Designing a nanobody against an ArsR family regulator

The target is a DNA-binding ArsR family transcriptional regulator from Pseudonocardia, possibly one domain of it: MSHPRQVVGWAAWFAVLGDPSRLMLLVLIARDGPISVSDLAAASGLKATTVSHSLRLLRVHDMVRTARDGHTVLYRSAPHPVTDLLDRVLTPAGPAHEDAAPR

The starting nanobody, numbered sequentially rather than by an antibody scheme, is: QVQLVESGGGLVQAGGSLRLSCAASGFTGYLPRVYWYRQAPGKEREWVAAIRSRTGITRYADSVKGRFTISRDNAKNTVYLQMNSLKPEDTAVYYCNVDELGVDLTSNEYWGQGTQVTVSA

Modelled complex:
């Protein structure tokens, strides 16, 4: 029974993303981050309280982290297997770039 | 062996320009995002600019929008920060920061040593 712990880990991460609001926010952060709660609310159409609650959960799972611009708190993608997967799926390179980003 | 080397800092008068470079070497994994941060003495480090490796999409902190431009040269594995219309409040140590996702899906974060930018009135 090889790698059962890896399967449980990925299943937990996908369960976090099984919510359309959380998935949409993570996609928007991956695309447009660092970005504020108010801008996420505007872009997603979600209420600011829903955005804040979803961000708390994503942060607990290390999928996002904060950045600062003066007094404003922004959200950016954290280095995480799920955020990398989303990056690869949502922004595919053309045929000339398909195996990796430039090094 | 992993290195991030910032360069291009210096002393410049207000209204002037500088171009910072961040050269990345020794990485074997994918570098999806590159960031510039800065930290002035006695203040918290703050984000300045970001670029997505695959798309080239750029983002900027409000304090630098219209004045700073992040770009990359994929052939040289180097990211730049062009800083125009510099103000004394831009005085800080500037750091580049990269996320790395290794082939084993280990996620890592790396920082350079920083380069000093000083803008005199």
């Amino acid at each position: 029974m090889s790698h059962p712990r890896q399967v449980v880990g990925w299943a937990a991460w996908f369960a976090v993303l099984g919510d359309p609001s959380r998935l949409m926010l993570l996609v928007l952060i991956a695309r447009d981050g660092p970005i504020s709660v108010s801008d996420l609310a505007a872009a997603s159409g979600l209420k600011a309280t829903t955005v804040s609650h979803s961000l708390r959960l994503l942060r607990v799972h290390d999928m996002v982290r904060t950045a600062r611009d003066g007094h404003t708190v922004l959200y950016r993608s954290a280095p995480h297997p799920v955020t990398d997967l989303l990056d690869r799926v949502l922004t595919p390179a053309g045929p000339a770039h398909e195996d990796a980003a430039p090094r | 062996q992993v290195q991030l080397v910032e360069s291009g800092g210096g002393l410049v008068q207000a209204g002037g320009s500088l171009r910072l470079s961040c050269a990345a070497s020794g990485f074997t994994g994918y570098l999806p995002r590159v960031y510039w941060y800065r930290q002035a003495p006695g203040k918290e480090r703050e984000w300045v600019a970001a670029i997505r490796s695959r798309t080239g999409i750029t983002r900027y902190a409000d304090s630098v929008k219209g004045r700073f431009t992040i770009s990359r040269d994929n052939a040289k594995n180097t990211v730049y920060l062009q800083m125009n219309s510099l103000k004394p409040e831009d005085t800080a140590v500037y750091y580049c920061n990269v996320d790395e996702l290794g082939v084993d899906l280990t996620s890592n974060e790396y920082w350079g040593q920083g380069t000093q930018v000083t803008v005199s009135a």

All structures and binding effects here are predicted by computation, and none is measured.

Q: Binder Y30 in CDR1 hydrogen-bonds to target D87 and rests against R88 and A101. Binder S107 in CDR3 meets target P79 and bonds to the H80 backbone. Are Y30S and S107G tolerated together?

A: Yes, predicted affinity even improves, and this becomes the baseline. S30 only grazes target D84, and G107 target P79, but binder Y37, D99 and L101 gain contacts with target A67, R65 and H80, respectively. The smaller residues may let their neighbours settle closer.

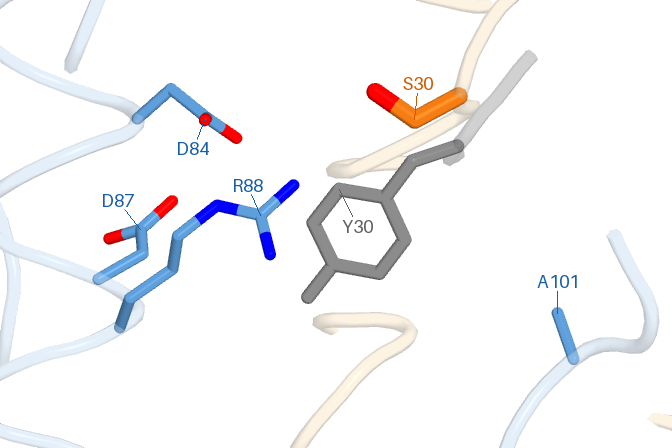
Y30S, with the old side chain gray, the new one orange, and target D84, D87, R88 and A101 blue. Dashes in these pictures mark polar contacts in a single prediction; the text counts only contacts that most of the models share.

Q: Binder P32 only brushes target D87. Is the P32L variant going to bind worse?

A: No, it is predicted to bind better and becomes the baseline. Leucine lies against target P79 and D84, while binder R33 gains hydrogen bonds to target T83 and the A78 backbone. A longer side chain and a freer backbone probably improve the loop's fit.

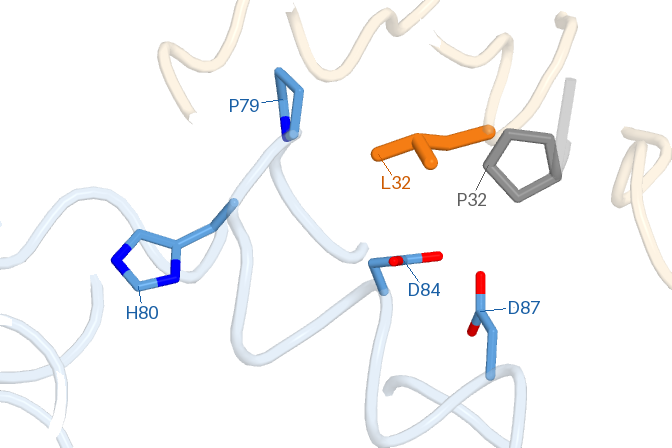
P32L with target P79, H80, D84 and D87.

Q: Binder R33 forms a salt bridge with target D87, bonds to A78 and T83, and touches S77. Is R33I beneficial, detrimental or neutral?

A: Strongly detrimental to predicted binding, so the baseline stays. Isoleucine makes no lasting contact, presumably because it lacks arginine's reach, charge and hydrogen-bond donors.

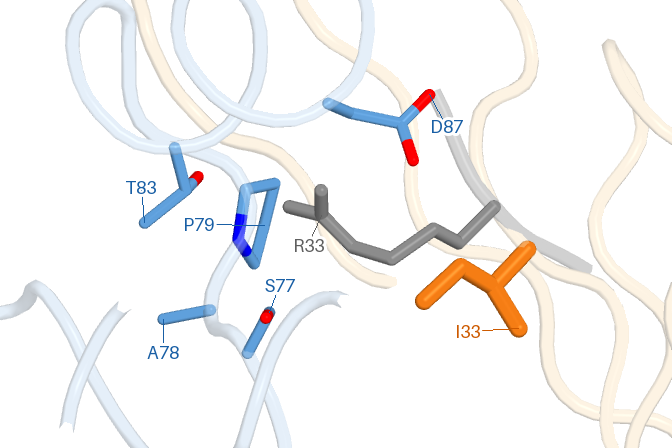
R33I with target S77, A78, T83 and D87.

Q: Binder L31 and I57 have no stable contacts, and T55 grazes target D99. The binder's own D99 pairs with target R76 and touches P79. Is binding preserved with L31I, T55S, I57R and D99L?

A: Preserved and improved in the prediction, so all four enter the baseline. I31 remains unengaged, and S55 meets target T91. R57 forms a salt bridge with target D32 and bonds to the backbone of target R31, despite that residue's like charge. L99 covers target A78 and P79. The new charge pair and nonpolar packing may both help, but their shares cannot be separated.

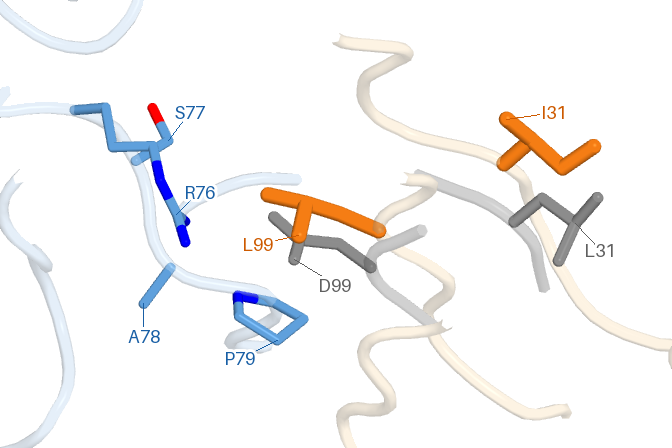
D99L and L31I with target R76, S77, A78 and P79.

Q: Binder R33 now bonds to target A30, S77 and D87, and binder R52 to the target backbone at A30, R31 and G33. Could you say whether R33Y with R52Y is favourable?

A: It is unfavourable for predicted binding and is dropped. The binder shifts, with Y33 touching target S77 and hydrogen-bonding to D87, and Y52 bonding only to target G33. Neutral tyrosines probably cannot replace the salt bridge and multiple backbone bonds.

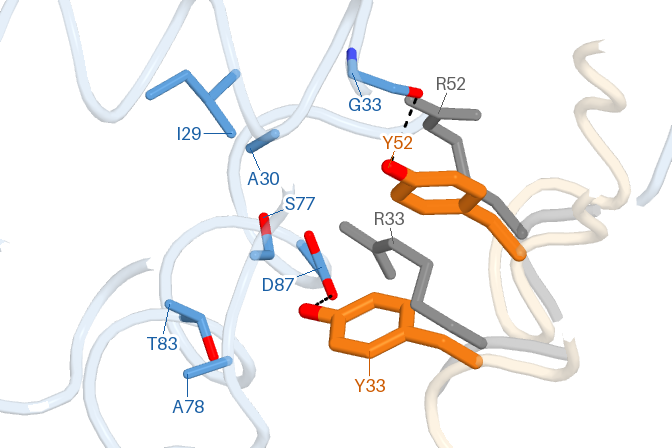
R52Y and R33Y with target A30, G33, S77 and D87.

Q: Binder R33 links target A30, S77 and D87, while binder L99 covers target A78 and P79. Are R33K and L99D tolerated?

A: No, much predicted affinity is lost, and the baseline stands. D99 recovers its salt bridge with target R76, but K33 merely skims target S77. Positive charge alone seems unable to reproduce arginine's network, though losing the leucine may also matter.

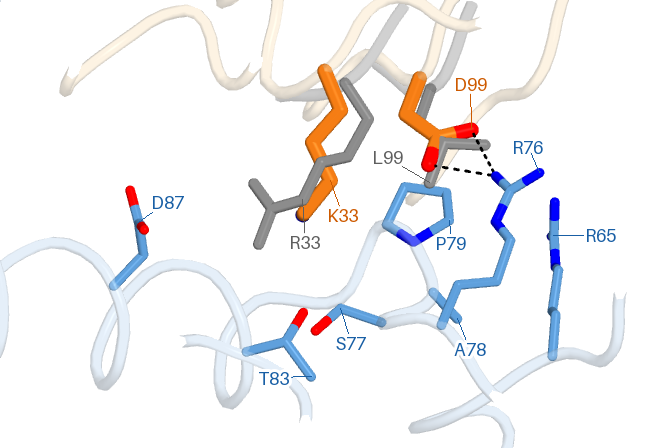
L99D and R33K with target R76, S77, P79 and D87.

Q: Binder Y35 lies against target P34 and R76, and binder S55 against target T91. Binder R59 bonds to the target backbone at D32 and P34, and binder L105 grazes target W10 and P81. Will Y35E, S55L, R59G and L105Y make binding worse?

A: Yes, far worse in the prediction, and none is kept. E35 pairs with target R76 and Y105 meets target P81, but L55 makes only glancing contacts and G59 none that lasts. Losing the ring and the arginine around target P34 is a plausible cause.

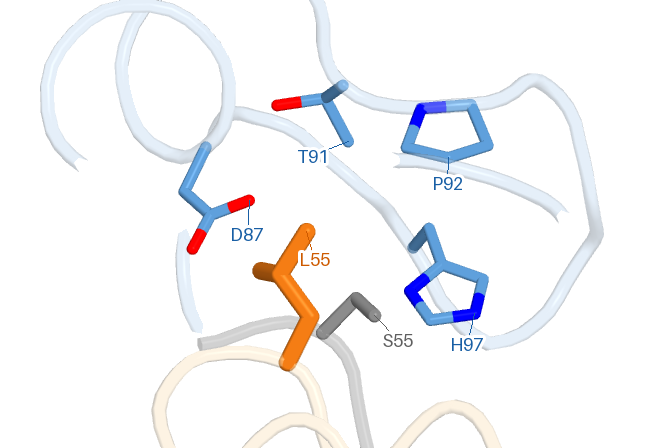
S55L with target D87, T91, P92 and H97.

Q: Binder L101 rests on target P81 and D84, and binder G107 brushes target P79. Which label fits L101V with G107V: beneficial, detrimental or neutral?

A: Neutral for predicted binding, so the baseline is unchanged. V101 keeps target D84 but loses P81, while V107 settles against target P79 and H80. The gains and losses may cancel.

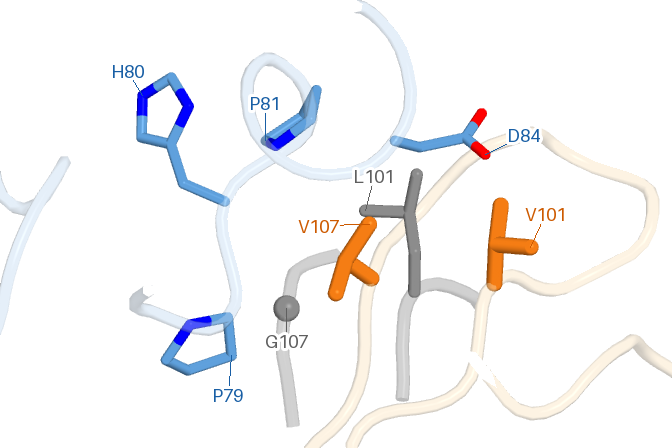
L101V and G107V with target P79, H80, P81 and D84.

Q: Binder L99 sits against target A78 and P79. Is binding preserved in the L99W variant?

A: No, predicted binding falls sharply, and leucine stays. Tryptophan touches more of the target, adding R65, R76 and S77, so the contacts do not explain the loss. Its bulk may be hard to accommodate.

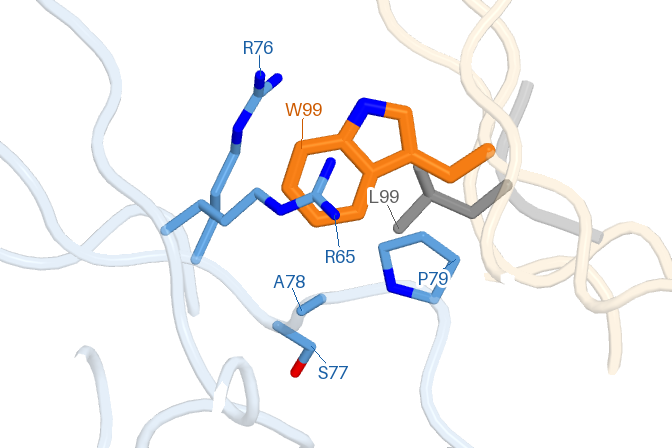
L99W with target R65, R76, S77, A78 and P79.

Q: Binder Y35 meets target P34 and R76, and binder R52 bonds to the target backbone around R31. Binder L101 touches target P81 and D84, and binder L105 skims target W10 and P81. Are Y35F, R52F, L101V and L105Y a favourable combination?

A: No, they are predicted to be highly unfavourable and are discarded. The complex cannot be modelled reliably, so the new contacts are unknown and no single replacement can be blamed.

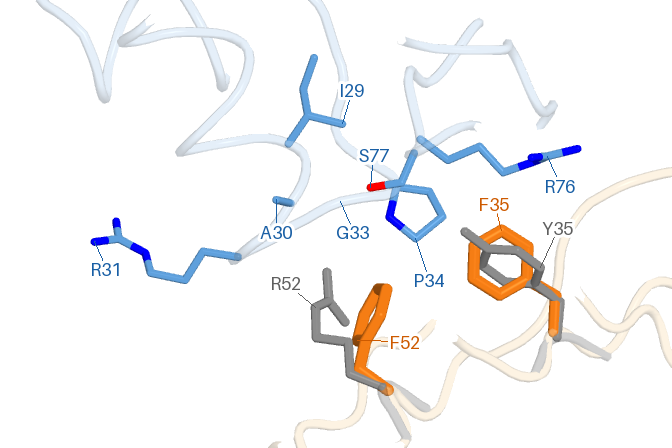
R52F and Y35F laid onto the baseline's pose, with target A30, R31, G33, P34 and R76.

Q: Binder L32 nestles against target T83 and D84. Is L32E tolerated?

A: No, predicted affinity drops steeply, and leucine remains. Glutamate loses target T83 and puts its negative charge beside D84, so repulsion is the likely reason.

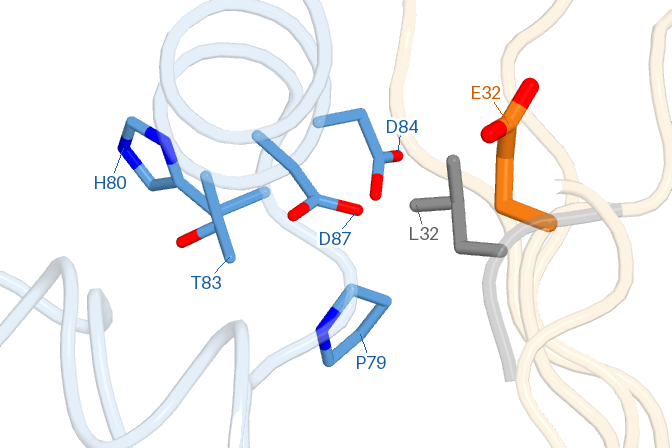
L32E with target P79, T83, D84 and D87.

Q: Binder Y35 contacts target P34 and R76, and binder R54 lies along target D87, R88 and T91. Binder N108 grazes target P79, and binder E109 pairs with target R65 and R76. Will a variant with Y35D, R54D, N108I and E109W bind worse?

A: Yes, it is expected to bind far worse and is set aside. No dependable placement emerges. Removing the glutamate's salt bridges and putting an acid near target D87 could both hurt, but that is conjecture.

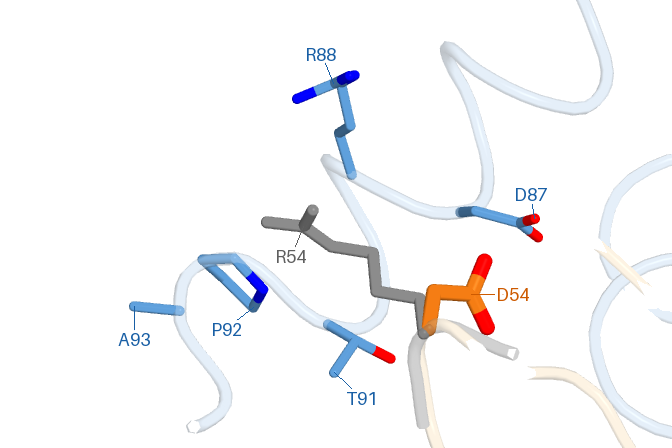
R54D laid onto the baseline's pose, with target D87, R88 and T91.

Q: Binder L101 contacts target P81 and D84. Is L101F beneficial, detrimental or neutral?

A: Detrimental to predicted binding, so it is not adopted. Phenylalanine touches the same residues, leaving the loss unexplained by contacts. A rigid ring may fit less well than an aliphatic chain.

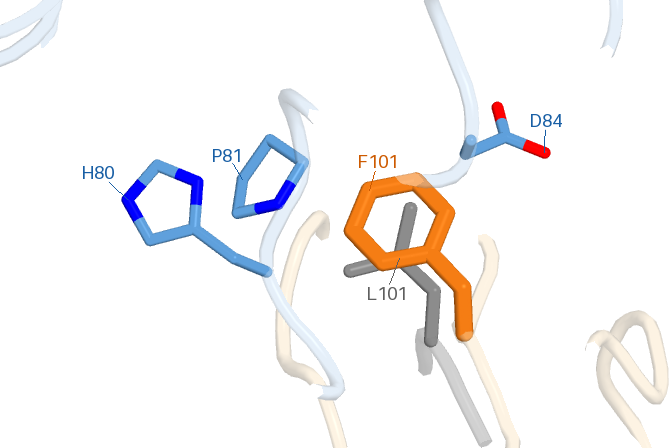
L101F with target H80, P81 and D84.

Q: Binder R33 bonds to target A30, S77 and D87, while binder N97 just reaches target R76. Is binding preserved with R33Y and N97Y?

A: No, predicted binding is greatly reduced, and the baseline holds. The variant's position is too uncertain to assign contacts. Losing the arginine probably contributes, as every step that replaces it has fared worse.

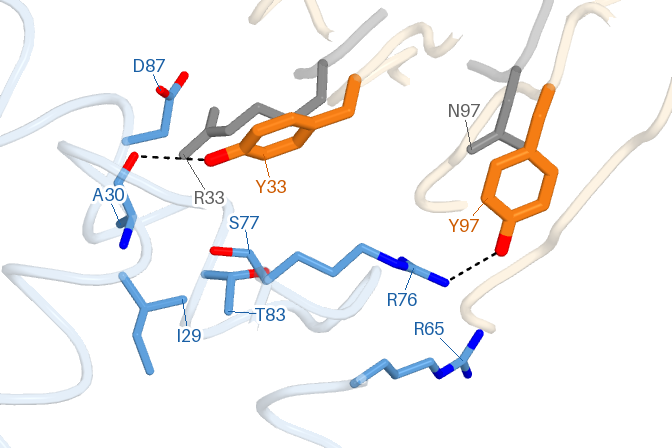
R33Y and N97Y laid onto the baseline's pose, with target A30, R76, S77 and D87.

Q: Binder A50 and N97 lightly touch target P34 and R76, respectively. Binder R52 bonds to the target backbone around R31, and binder R54 to that of target T91. Would A50K, R52E, R54L and N97F be favourable?

A: No, they are very unfavourable for predicted binding and are dropped. K50 takes over the backbone bonds of binder R52, L54 meets target D87 and R88, and F97 meets target R76. However, the binder shifts, its E52 sits near the like-charged target D87, and its Y37 loses target A67 and R76. Repulsion and displacement may outweigh the gains.

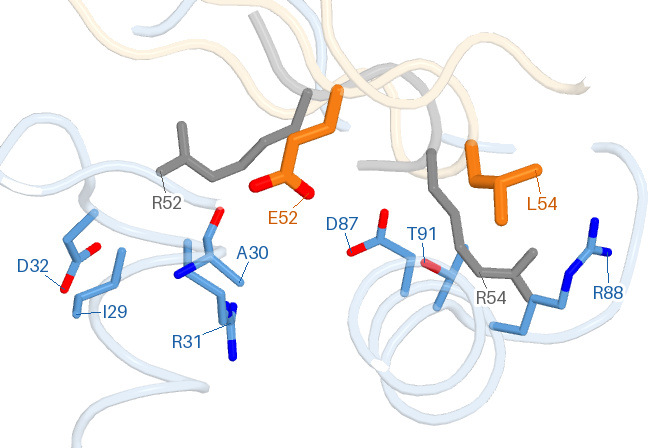
R54L and R52E with target A30, R31, D87, R88 and T91.

Q: Binder R33 links target A30, S77 and D87, and binder Y35 rests on target P34 and R76. Binder E100 and G107 skim target P79. Are R33L, Y35F, E100D and G107F tolerated?

A: No, the predicted loss of affinity is large, and none is carried forward. F35 keeps the tyrosine's packing and F107 reaches target H80 and P81, but D100 has no stable partner and L33 only grazes target S77 and T83. The missing arginine network is a likely factor, though this step does not isolate it.

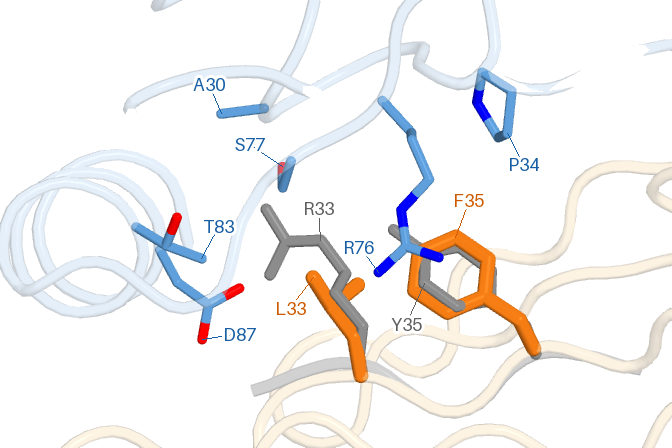
Y35F and R33L with target P34, R76, S77, T83 and D87.

Q: Binder R52 bonds to the backbone of target A30, R31 and G33, while binder R54 contacts target D87, R88 and T91. Is the variant with R52D and R54Q going to bind worse?

A: No, predicted binding is about equal, and the baseline stays. D52 scarcely reaches target A30, while Q54 still lies against target D87 and T91. The lost backbone bonds appear dispensable here, perhaps offset by less repulsion from target R88.

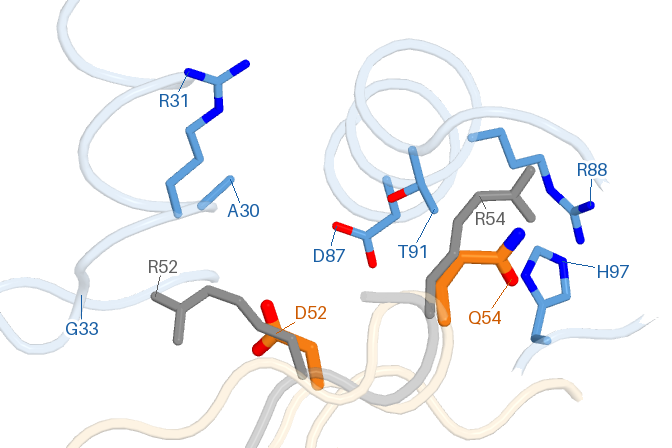
R54Q and R52D with target A30, G33, D87, R88 and T91.

The best design carries Y30S, L31I, P32L, T55S, I57R, D99L and S107G. Its interface is confidently modelled, and it is predicted to bind far better than the start: QVQLVESGGGLVQAGGSLRLSCAASGFTGSILRVYWYRQAPGKEREWVAAIRSRSGRTRYADSVKGRFTISRDNAKNTVYLQMNSLKPEDTAVYYCNVLELGVDLTGNEYWGQGTQVTVSA

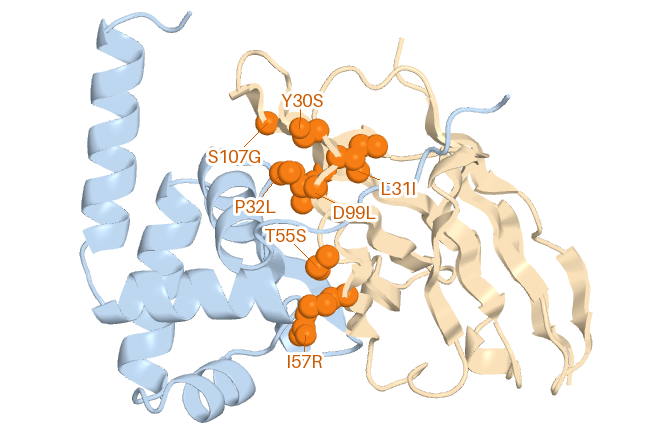
The final complex, with the target pale blue, the binder pale orange and the changed side chains as orange spheres.

The predictions favour arginine at binder position 33, reaching target A30, S77 and D87, and leucine at binder 32, against target T83 and D84. They also favour moderate aliphatic side chains at binder 99 and 101, near target P79 and P81. Small residues at binder 30 and 107, and an arginine at 57 facing target D32, belong to improved combinations but are not tested alone.

Binder Y35, Y37 and E109 gather around target R76, binder E44 and W47 hold target R68, and binder R59 bonds to target D32 and P34, although their individual worth is unresolved. Binder R52 and R54 can change together without a clear predicted cost, given suitable substitutes.

The predictions disfavour removing binder R33, placing an acid at binder 32 beside target D84, and enlarging binder 99 to tryptophan or 101 to phenylalanine. Matching charge and size appears to matter more than touching more of the target.